Interviewer: What surface does this minibinder cover on its target, DNA polymerase subunit beta from Candidatus Desantisbacteria? Here are the sequences.

Target, possibly a single domain: MKDISIIKNENILEIVLEVAKKLENIFKNRLKNVILYGSYARGNYNKESDIDVMALVDISNEELSKYYGIVVDAIFDLEIEHGIIISVIKKNYQDYNKYLNILPFYKNVYNEGINIYGRN

Starting binder: SRRRRKIAEQIKENVEVIVRERLKGLEEEEVIEQFKILFSLYEHSEAELLYDAIVEELEENKELLPDVDVEEIIEAVEEILEEIKEEQ

A model of the two together, with the target as the first chain:
């Protein structure tokens, strides 16, 4: 997975670091990674592009459903401040790593993604 | 919504791989177990999108699964969805 140092757009770097901080405040030590993926990670974004983020968390996918509202509320402030849509999806850390080489979506996130938080 | 469509496309990619490549040679009970595992990889709020993608892919690719009753599999997948919805 690519390192955060590859991000040259200072505004995007600021936004994704703030997203990671919001997620760290919610999940604490259970937050394992924050990954930027999609058009901003590929470098082919435009003014209409969403910032796509995956949070890998040491919480089961069933239990993660309970965090939807808290995450949306925390991210909404950043969306308003920066005038950009930020899409955050949450996945169990162990399941992501188990199916990383099997499921195309997880494989794509790994190959194109930029690690913002946690061990790379 | 835009976010929902993006998630639906991501789900569709995973479902296509499962149905087209991973179910060959499995018995009905084994097929149902693969879908139970797949549902466990998603949040409950994503379960309807997953169900829709599974049904669509199974119906479009029945010929890949000649040894199983696809309609019975679809019924079992619907029961998985209903159980998830009852837990919410």

Designer: It spans the target's acidic D50 and D52, strand residues K90 and K91, the helix around S65, and a hydrophobic stretch from Y99 to F105. Every structure and outcome here is computed, with nothing measured at the bench.

Interviewer: Binder E13 grazes target P104, F105 and N108. L41 packs against target D95, Y99 and L103, its backbone hydrogen-bonding to N61 and K91. Does E13R with L41A compromise binding?

Designer: Yes, severely, the predictions say, and no reliable pose emerges. Alanine probably leaves a gap against target Y99, though the charge reversal could also contribute.

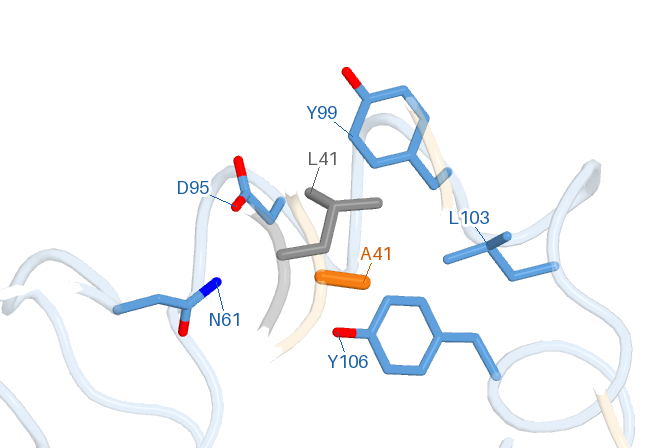
L41A near target D95, Y99 and L103, with the old side chain gray, the new one orange and target residues blue. Dashes in these pictures mark polar contacts in a single prediction; only those that persist from model to model count as bonds in the text.

Interviewer: Binder V17 rests on target P104. I'm worried V17S with L41P might wreck binding. Should I be?

Designer: Yes, predicted binding falls sharply, leaving the placement uncertain. Serine offers less hydrophobic surface, and proline may distort the second helix.

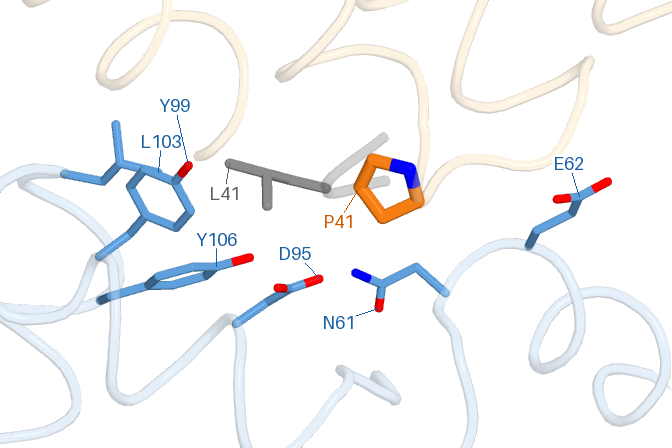
L41P overlaid on the starting pose, near target N61, Y99 and L103.

Interviewer: Binder I18 leans on target L103. Would E13N with I18L count as affinity-maturing?

Designer: No, modelled affinity erodes, and the pose is doubtful. Leucine's different branching may fit less well, but either mutation could be responsible.

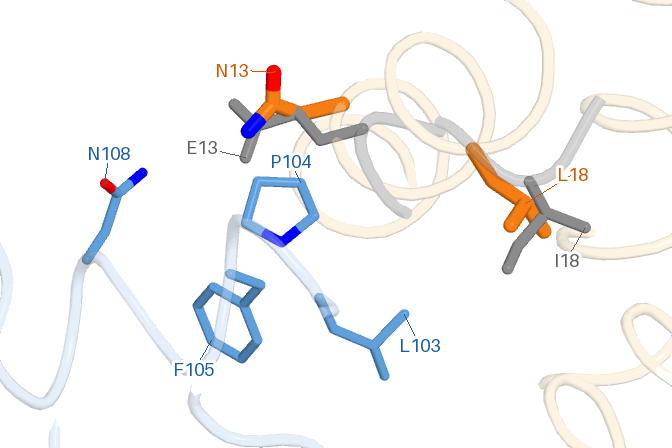
E13N and I18L beside target L103, P104, F105 and N108.

Interviewer: Binder Y42, in a loop, only brushes target N61 and K91. Would the E13A, Y42P variant bind less well than the starting design?

Designer: Yes, far less well in the model, with no dependable pose. Such light contacts don't explain that; proline might bend the backbone beside binder L41.

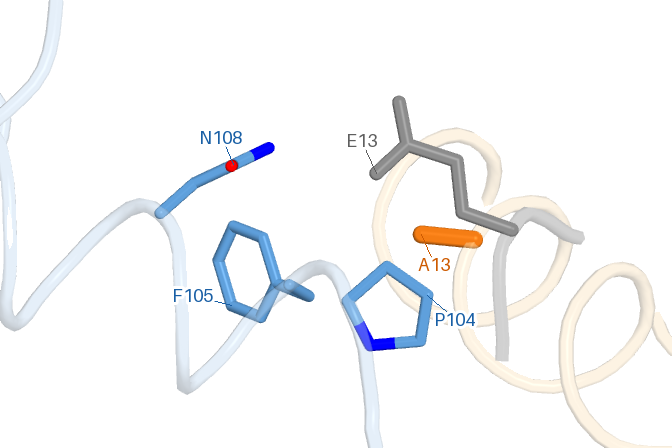
E13A near target P104, F105 and N108.

Interviewer: Binder K6 forms salt bridges with target D50 and D52. E43 forms one with target K90 and lies against L64 and S65. Does K6L with E43D compromise binding?

Designer: Yes, the predicted loss is large, and the docking is unresolved. Leucine cannot pair with acids, and the shorter aspartate may not reach target K90.

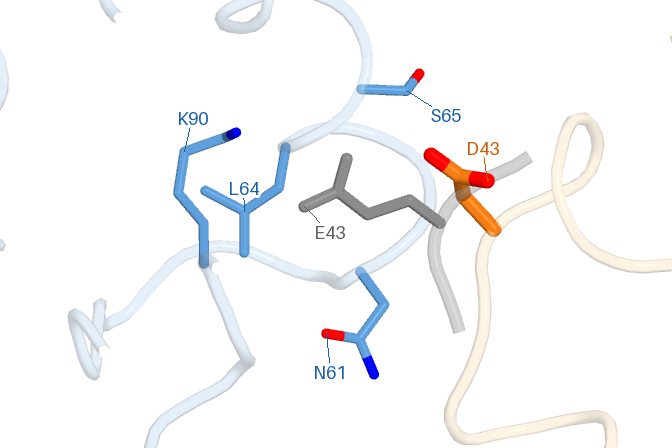
E43D near target L64, S65 and K90.

Interviewer: Should I worry about I18K with E43S, at the contacts with target L103 and K90?

Designer: Yes, binding is predicted to worsen greatly, without a trustworthy pose. This plausibly puts charge on a hydrophobic patch while removing it from a salt bridge.

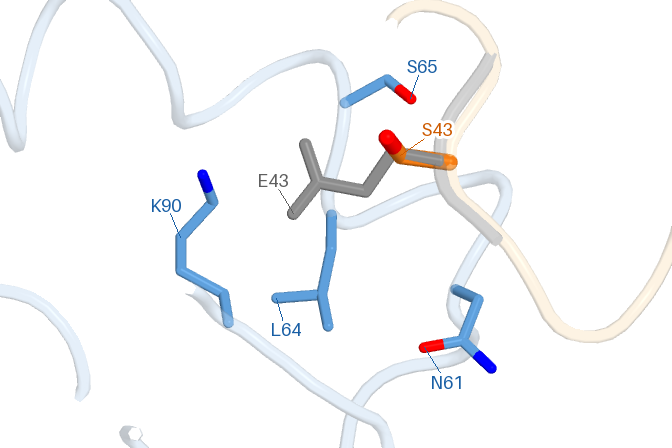
E43S superimposed on the starting pose, near target L64, S65 and K90.

Interviewer: Binder H44 touches target E62, and its backbone hydrogen-bonds to S65. Would H44M mature affinity alongside L41K, at the target Y99 contact?

Designer: No, computed affinity drops steeply, and no clear pose forms. Burying lysine where leucine sat could be costly, though methionine's share is unknown.

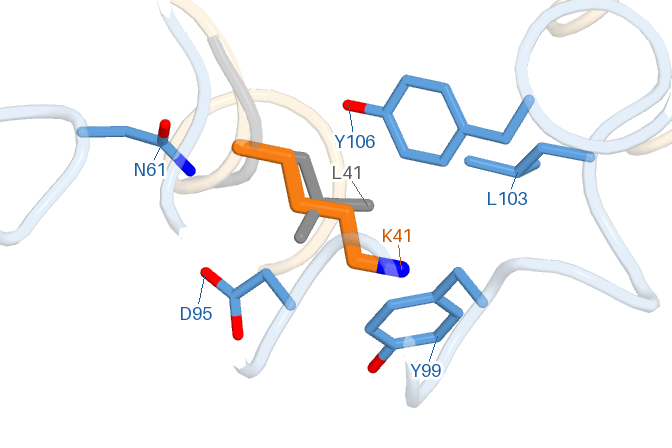
L41K laid onto the starting pose, near target D95, Y99 and L103.

Interviewer: Binder E46 pairs with target K91, as E43 does with K90. Would the E43Y, E46L variant bind less well?

Designer: Yes, much less well by prediction, with its position unsettled. Both target lysines would lose their acidic partners, a likely cause.

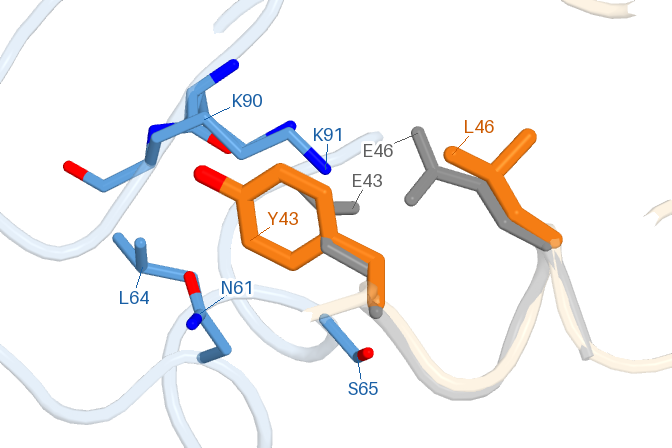
E43Y and E46L overlaid on the starting pose, near target K90 and K91.

Interviewer: Binder N14 contacts target L103 and hydrogen-bonds to the F105 backbone, while binder E87 sits near the like-charged target E62. Does combining N14Y, L41W and E87N compromise binding?

Designer: Yes, heavily in the model, which finds no convincing pose. The bulky aromatics may crowd the interface, masking any relief from repulsion.

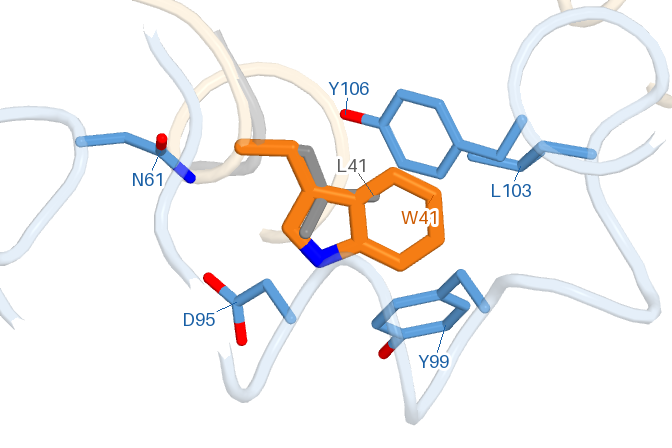
L41W superimposed on the starting pose, near target Y99, L103 and Y106.

Interviewer: Binder I37 packs against target Y99, and S40 skims N61 and D95. Is I37L with S40F cause for concern?

Designer: Yes, predicted binding is far weaker and the pose unreliable. Phenylalanine may not fit in serine's space, or leucine may meet the tyrosine poorly.

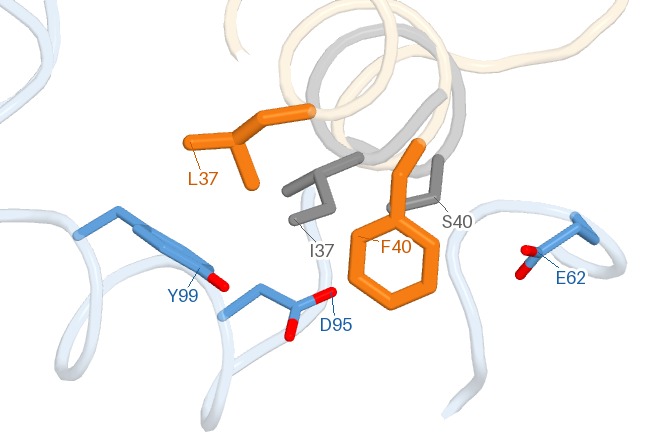
I37L and S40F near target E62, D95 and Y99.

Interviewer: Binder R2 hydrogen-bonds to the target's E48 backbone and shares D50 with K6. Would R2K with K6I mature affinity?

Designer: No, expected affinity erodes badly, with no settled pose. Isoleucine removes a charge facing the target's acids, and lysine may not reproduce arginine's hydrogen bonding.

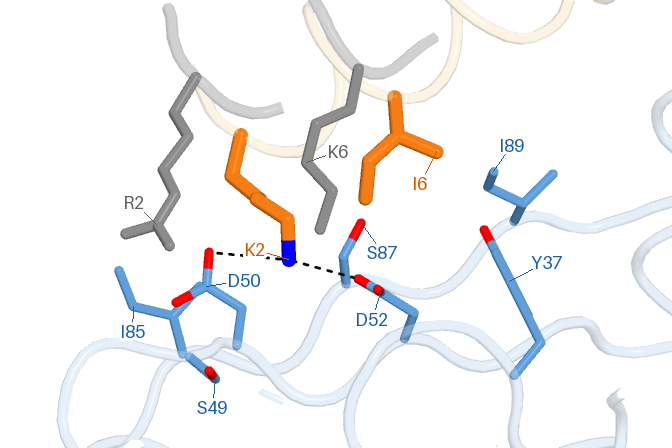
R2K and K6I near target S49, D50 and D52.

Interviewer: Binder R22 lies against target I102, and V17 against P104. Would the V17S, R22Y variant bind less well?

Designer: Yes, it is predicted to be weaker, and its placement is uncertain. Serine may cover the proline poorly, but the tyrosine's effect cannot be separated out.

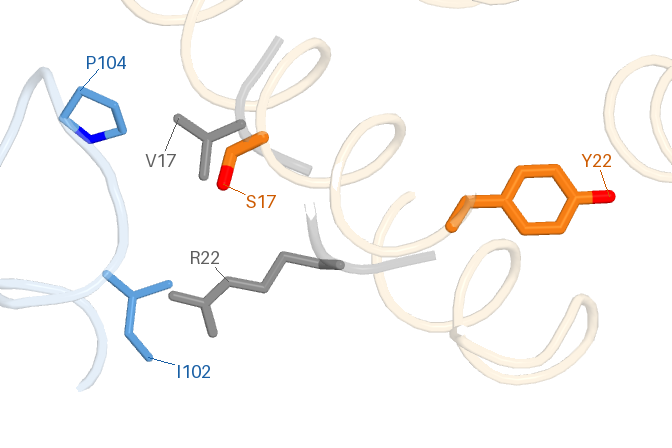
V17S and R22Y laid onto the starting pose, beside target I102 and P104.

Interviewer: Does N14D alone, at the contact with target L103 and the F105 backbone, compromise binding?

Designer: No, it's a predicted improvement and becomes the current lead. Aspartate keeps both contacts, and its charge may make it a better acceptor for a backbone NH. That is tentative, since binder Q10 loses its hydrogen bond to target Y37, L41 its bond to target N61, and E43 its packing on target L64.

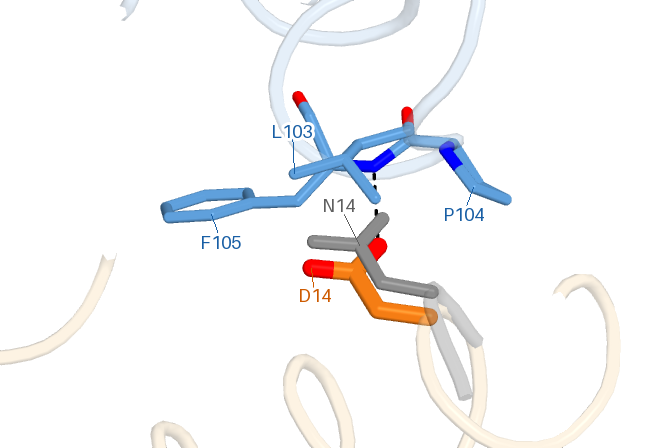
N14D beside target L103, P104 and F105.

Interviewer: In the current lead, binder L41 packs against target D95 and Y99, its backbone bonded to K91. Should L41M worry me?

Designer: Yes, computed binding collapses, and no credible pose remains. Even another hydrophobic residue fares poorly as a lone mutation, suggesting that leucine's branched shape matters.

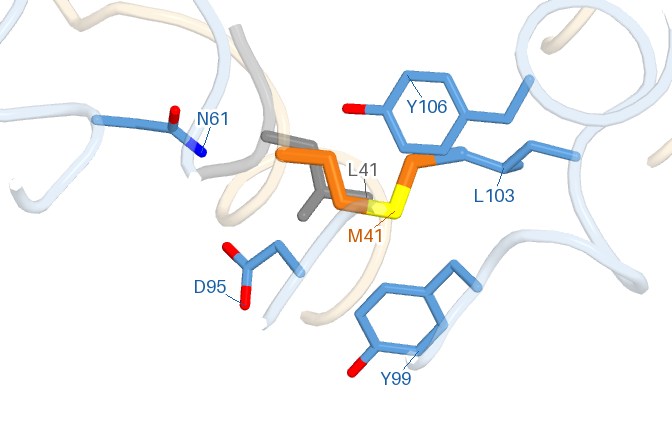
L41M near target D95, Y99 and L103.

Interviewer: Would I18T, where the binder packs against target L103, be affinity-maturing?

Designer: No, predicted affinity declines. Threonine hardly reaches that leucine, so the site probably needs isoleucine's larger nonpolar surface.

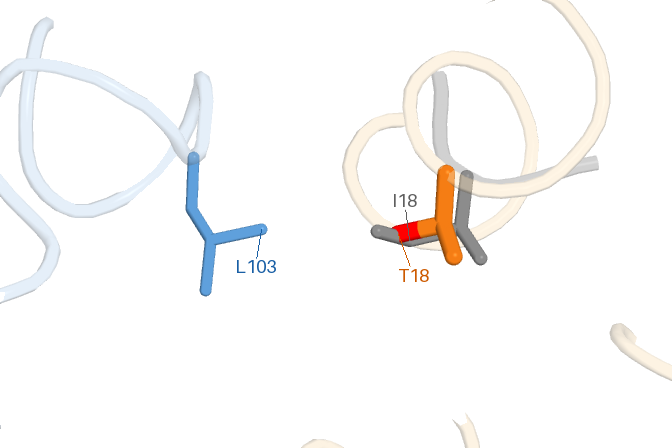
I18T beside target L103.

Interviewer: Binder V17 meets target P104, H44's backbone bonds to target S65, and E57 has no lasting contact. Would a variant with V17H, H44D and E57V bind less well than the current lead?

Designer: No, it is predicted to bind better, and all three carry forward. H17 still packs on the target's proline, perhaps with its ring face. D44 keeps the backbone bond and adds packing against target S65, while V57 stays clear of the target. No single mutation can take the credit.

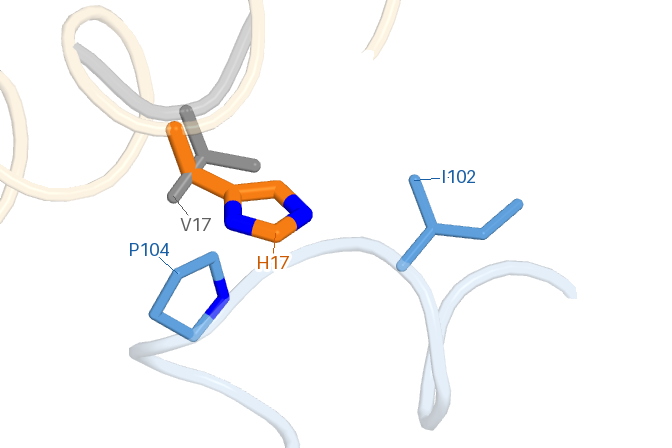
V17H near target I102 and P104.

Interviewer: Binder K6 now pairs with target D52, and E46 with target K91. Does K6V with E46D compromise binding?

Designer: Yes, the model has it weaker than the current lead. V6 packs against target I89, while D46 makes no steady contact. Binder R2 gains packing on target D50 and I85 but loses its E48 backbone bond, and binder R3 settles against target Y68. The extra packing apparently cannot replace the salt bridges.

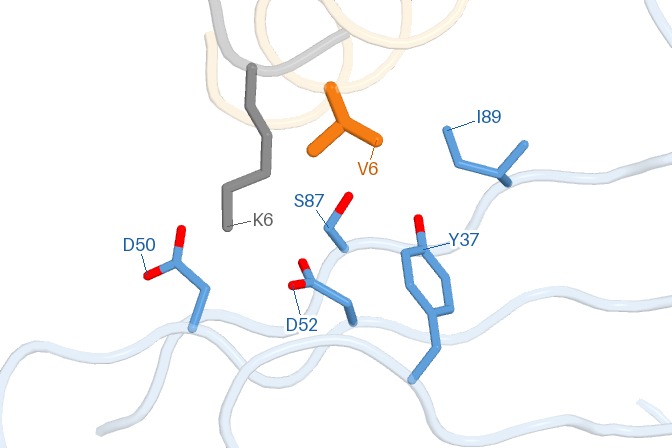
K6V near target D50, D52 and I89.

Interviewer: Binder S40's backbone now hydrogen-bonds to target N61, and binder V68 has no stable contact. Might S40T with V68A wreck binding?

Designer: No, the pair should enhance it, by prediction, and joins the current lead. T40 keeps the bond, A68 remains off the interface, and binder D14 gains packing on target P104 and F105. The binder may seat differently, but local contacts don't explain the gain.

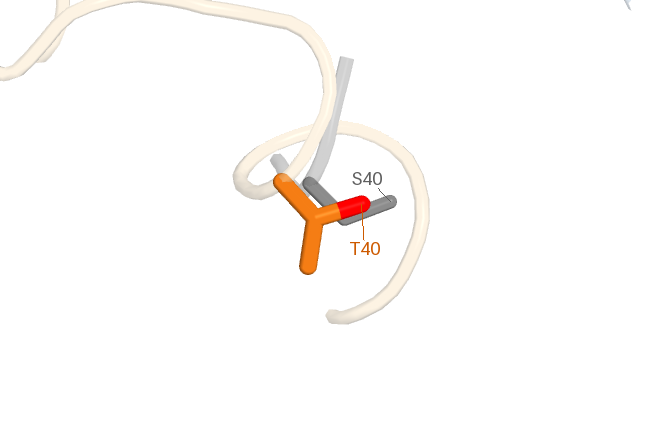
S40T, with no target residue close enough to be drawn.

Interviewer: Binder S45 just grazes target Y68, and E72 has no consistent target partner. Would S45N with E72K mature affinity?

Designer: Yes, predicted affinity rises, and both are kept. N45 lightly touches target S65 and Y68, and K72 makes no steady contact. Binder E43 regains packing on target L64, while D44 loses its packing on target S65 and nears the like-charged E62. These mixed shifts leave the cause unclear.

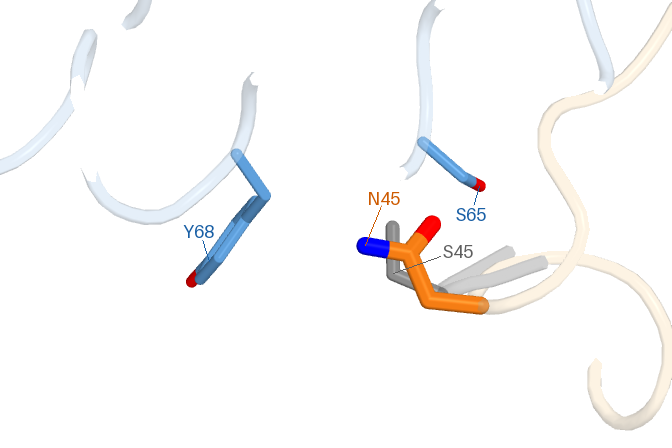
S45N near target S65 and Y68.

Interviewer: Which design comes out best overall?

Designer: That variant, carrying N14D, V17H, S40T, H44D, S45N, E57V, V68A and E72K. Its modelled interface is confident, and it is predicted to bind far better than the start.

Final binder: SRRRRKIAEQIKEDVEHIVRERLKGLEEEEVIEQFKILFTLYEDNEAELLYDAIVEVLEENKELLPDADVEKIIEAVEEILEEIKEEQ

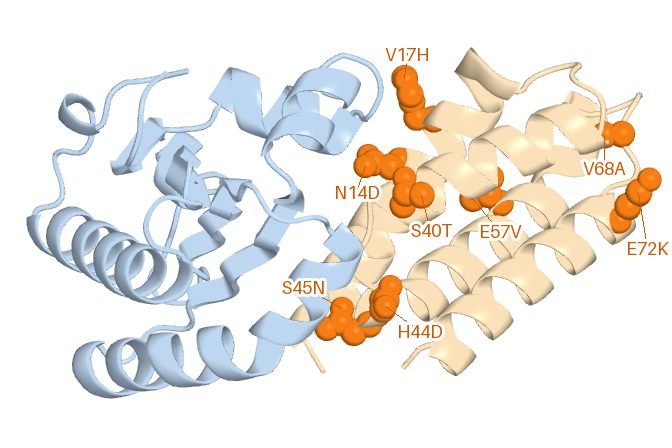
The whole final complex, with the target pale blue, the binder pale orange and side chains that differ from the start as orange spheres.

Interviewer: So what does this target want from a binder?

Designer: The predictions favor closely fitted hydrophobic side chains with matched charges around them. The firmest evidence, from single mutations, supports binder leucine at 41 against target Y99, isoleucine at 18 against target L103, and aspartate at 14 bonding to the target's F105 backbone.

Combined mutations give softer support for the rest. The favored binder keeps basic R2 and K6 facing target D50 and D52, and long acidic E43 and E46 reaching target K90 and K91. Binder I37, H17 and R22 cover target Y99, P104 and I102, respectively, while small polar T40 and D44 bond through their backbones to target N61 and S65.

The predictions argue against reshaping L41, shrinking I18, or shortening or neutralizing the salt-bridging side chains. They also suggest caution with proline at binder positions 41 and 42, and with bulky aromatics at 14 and 40.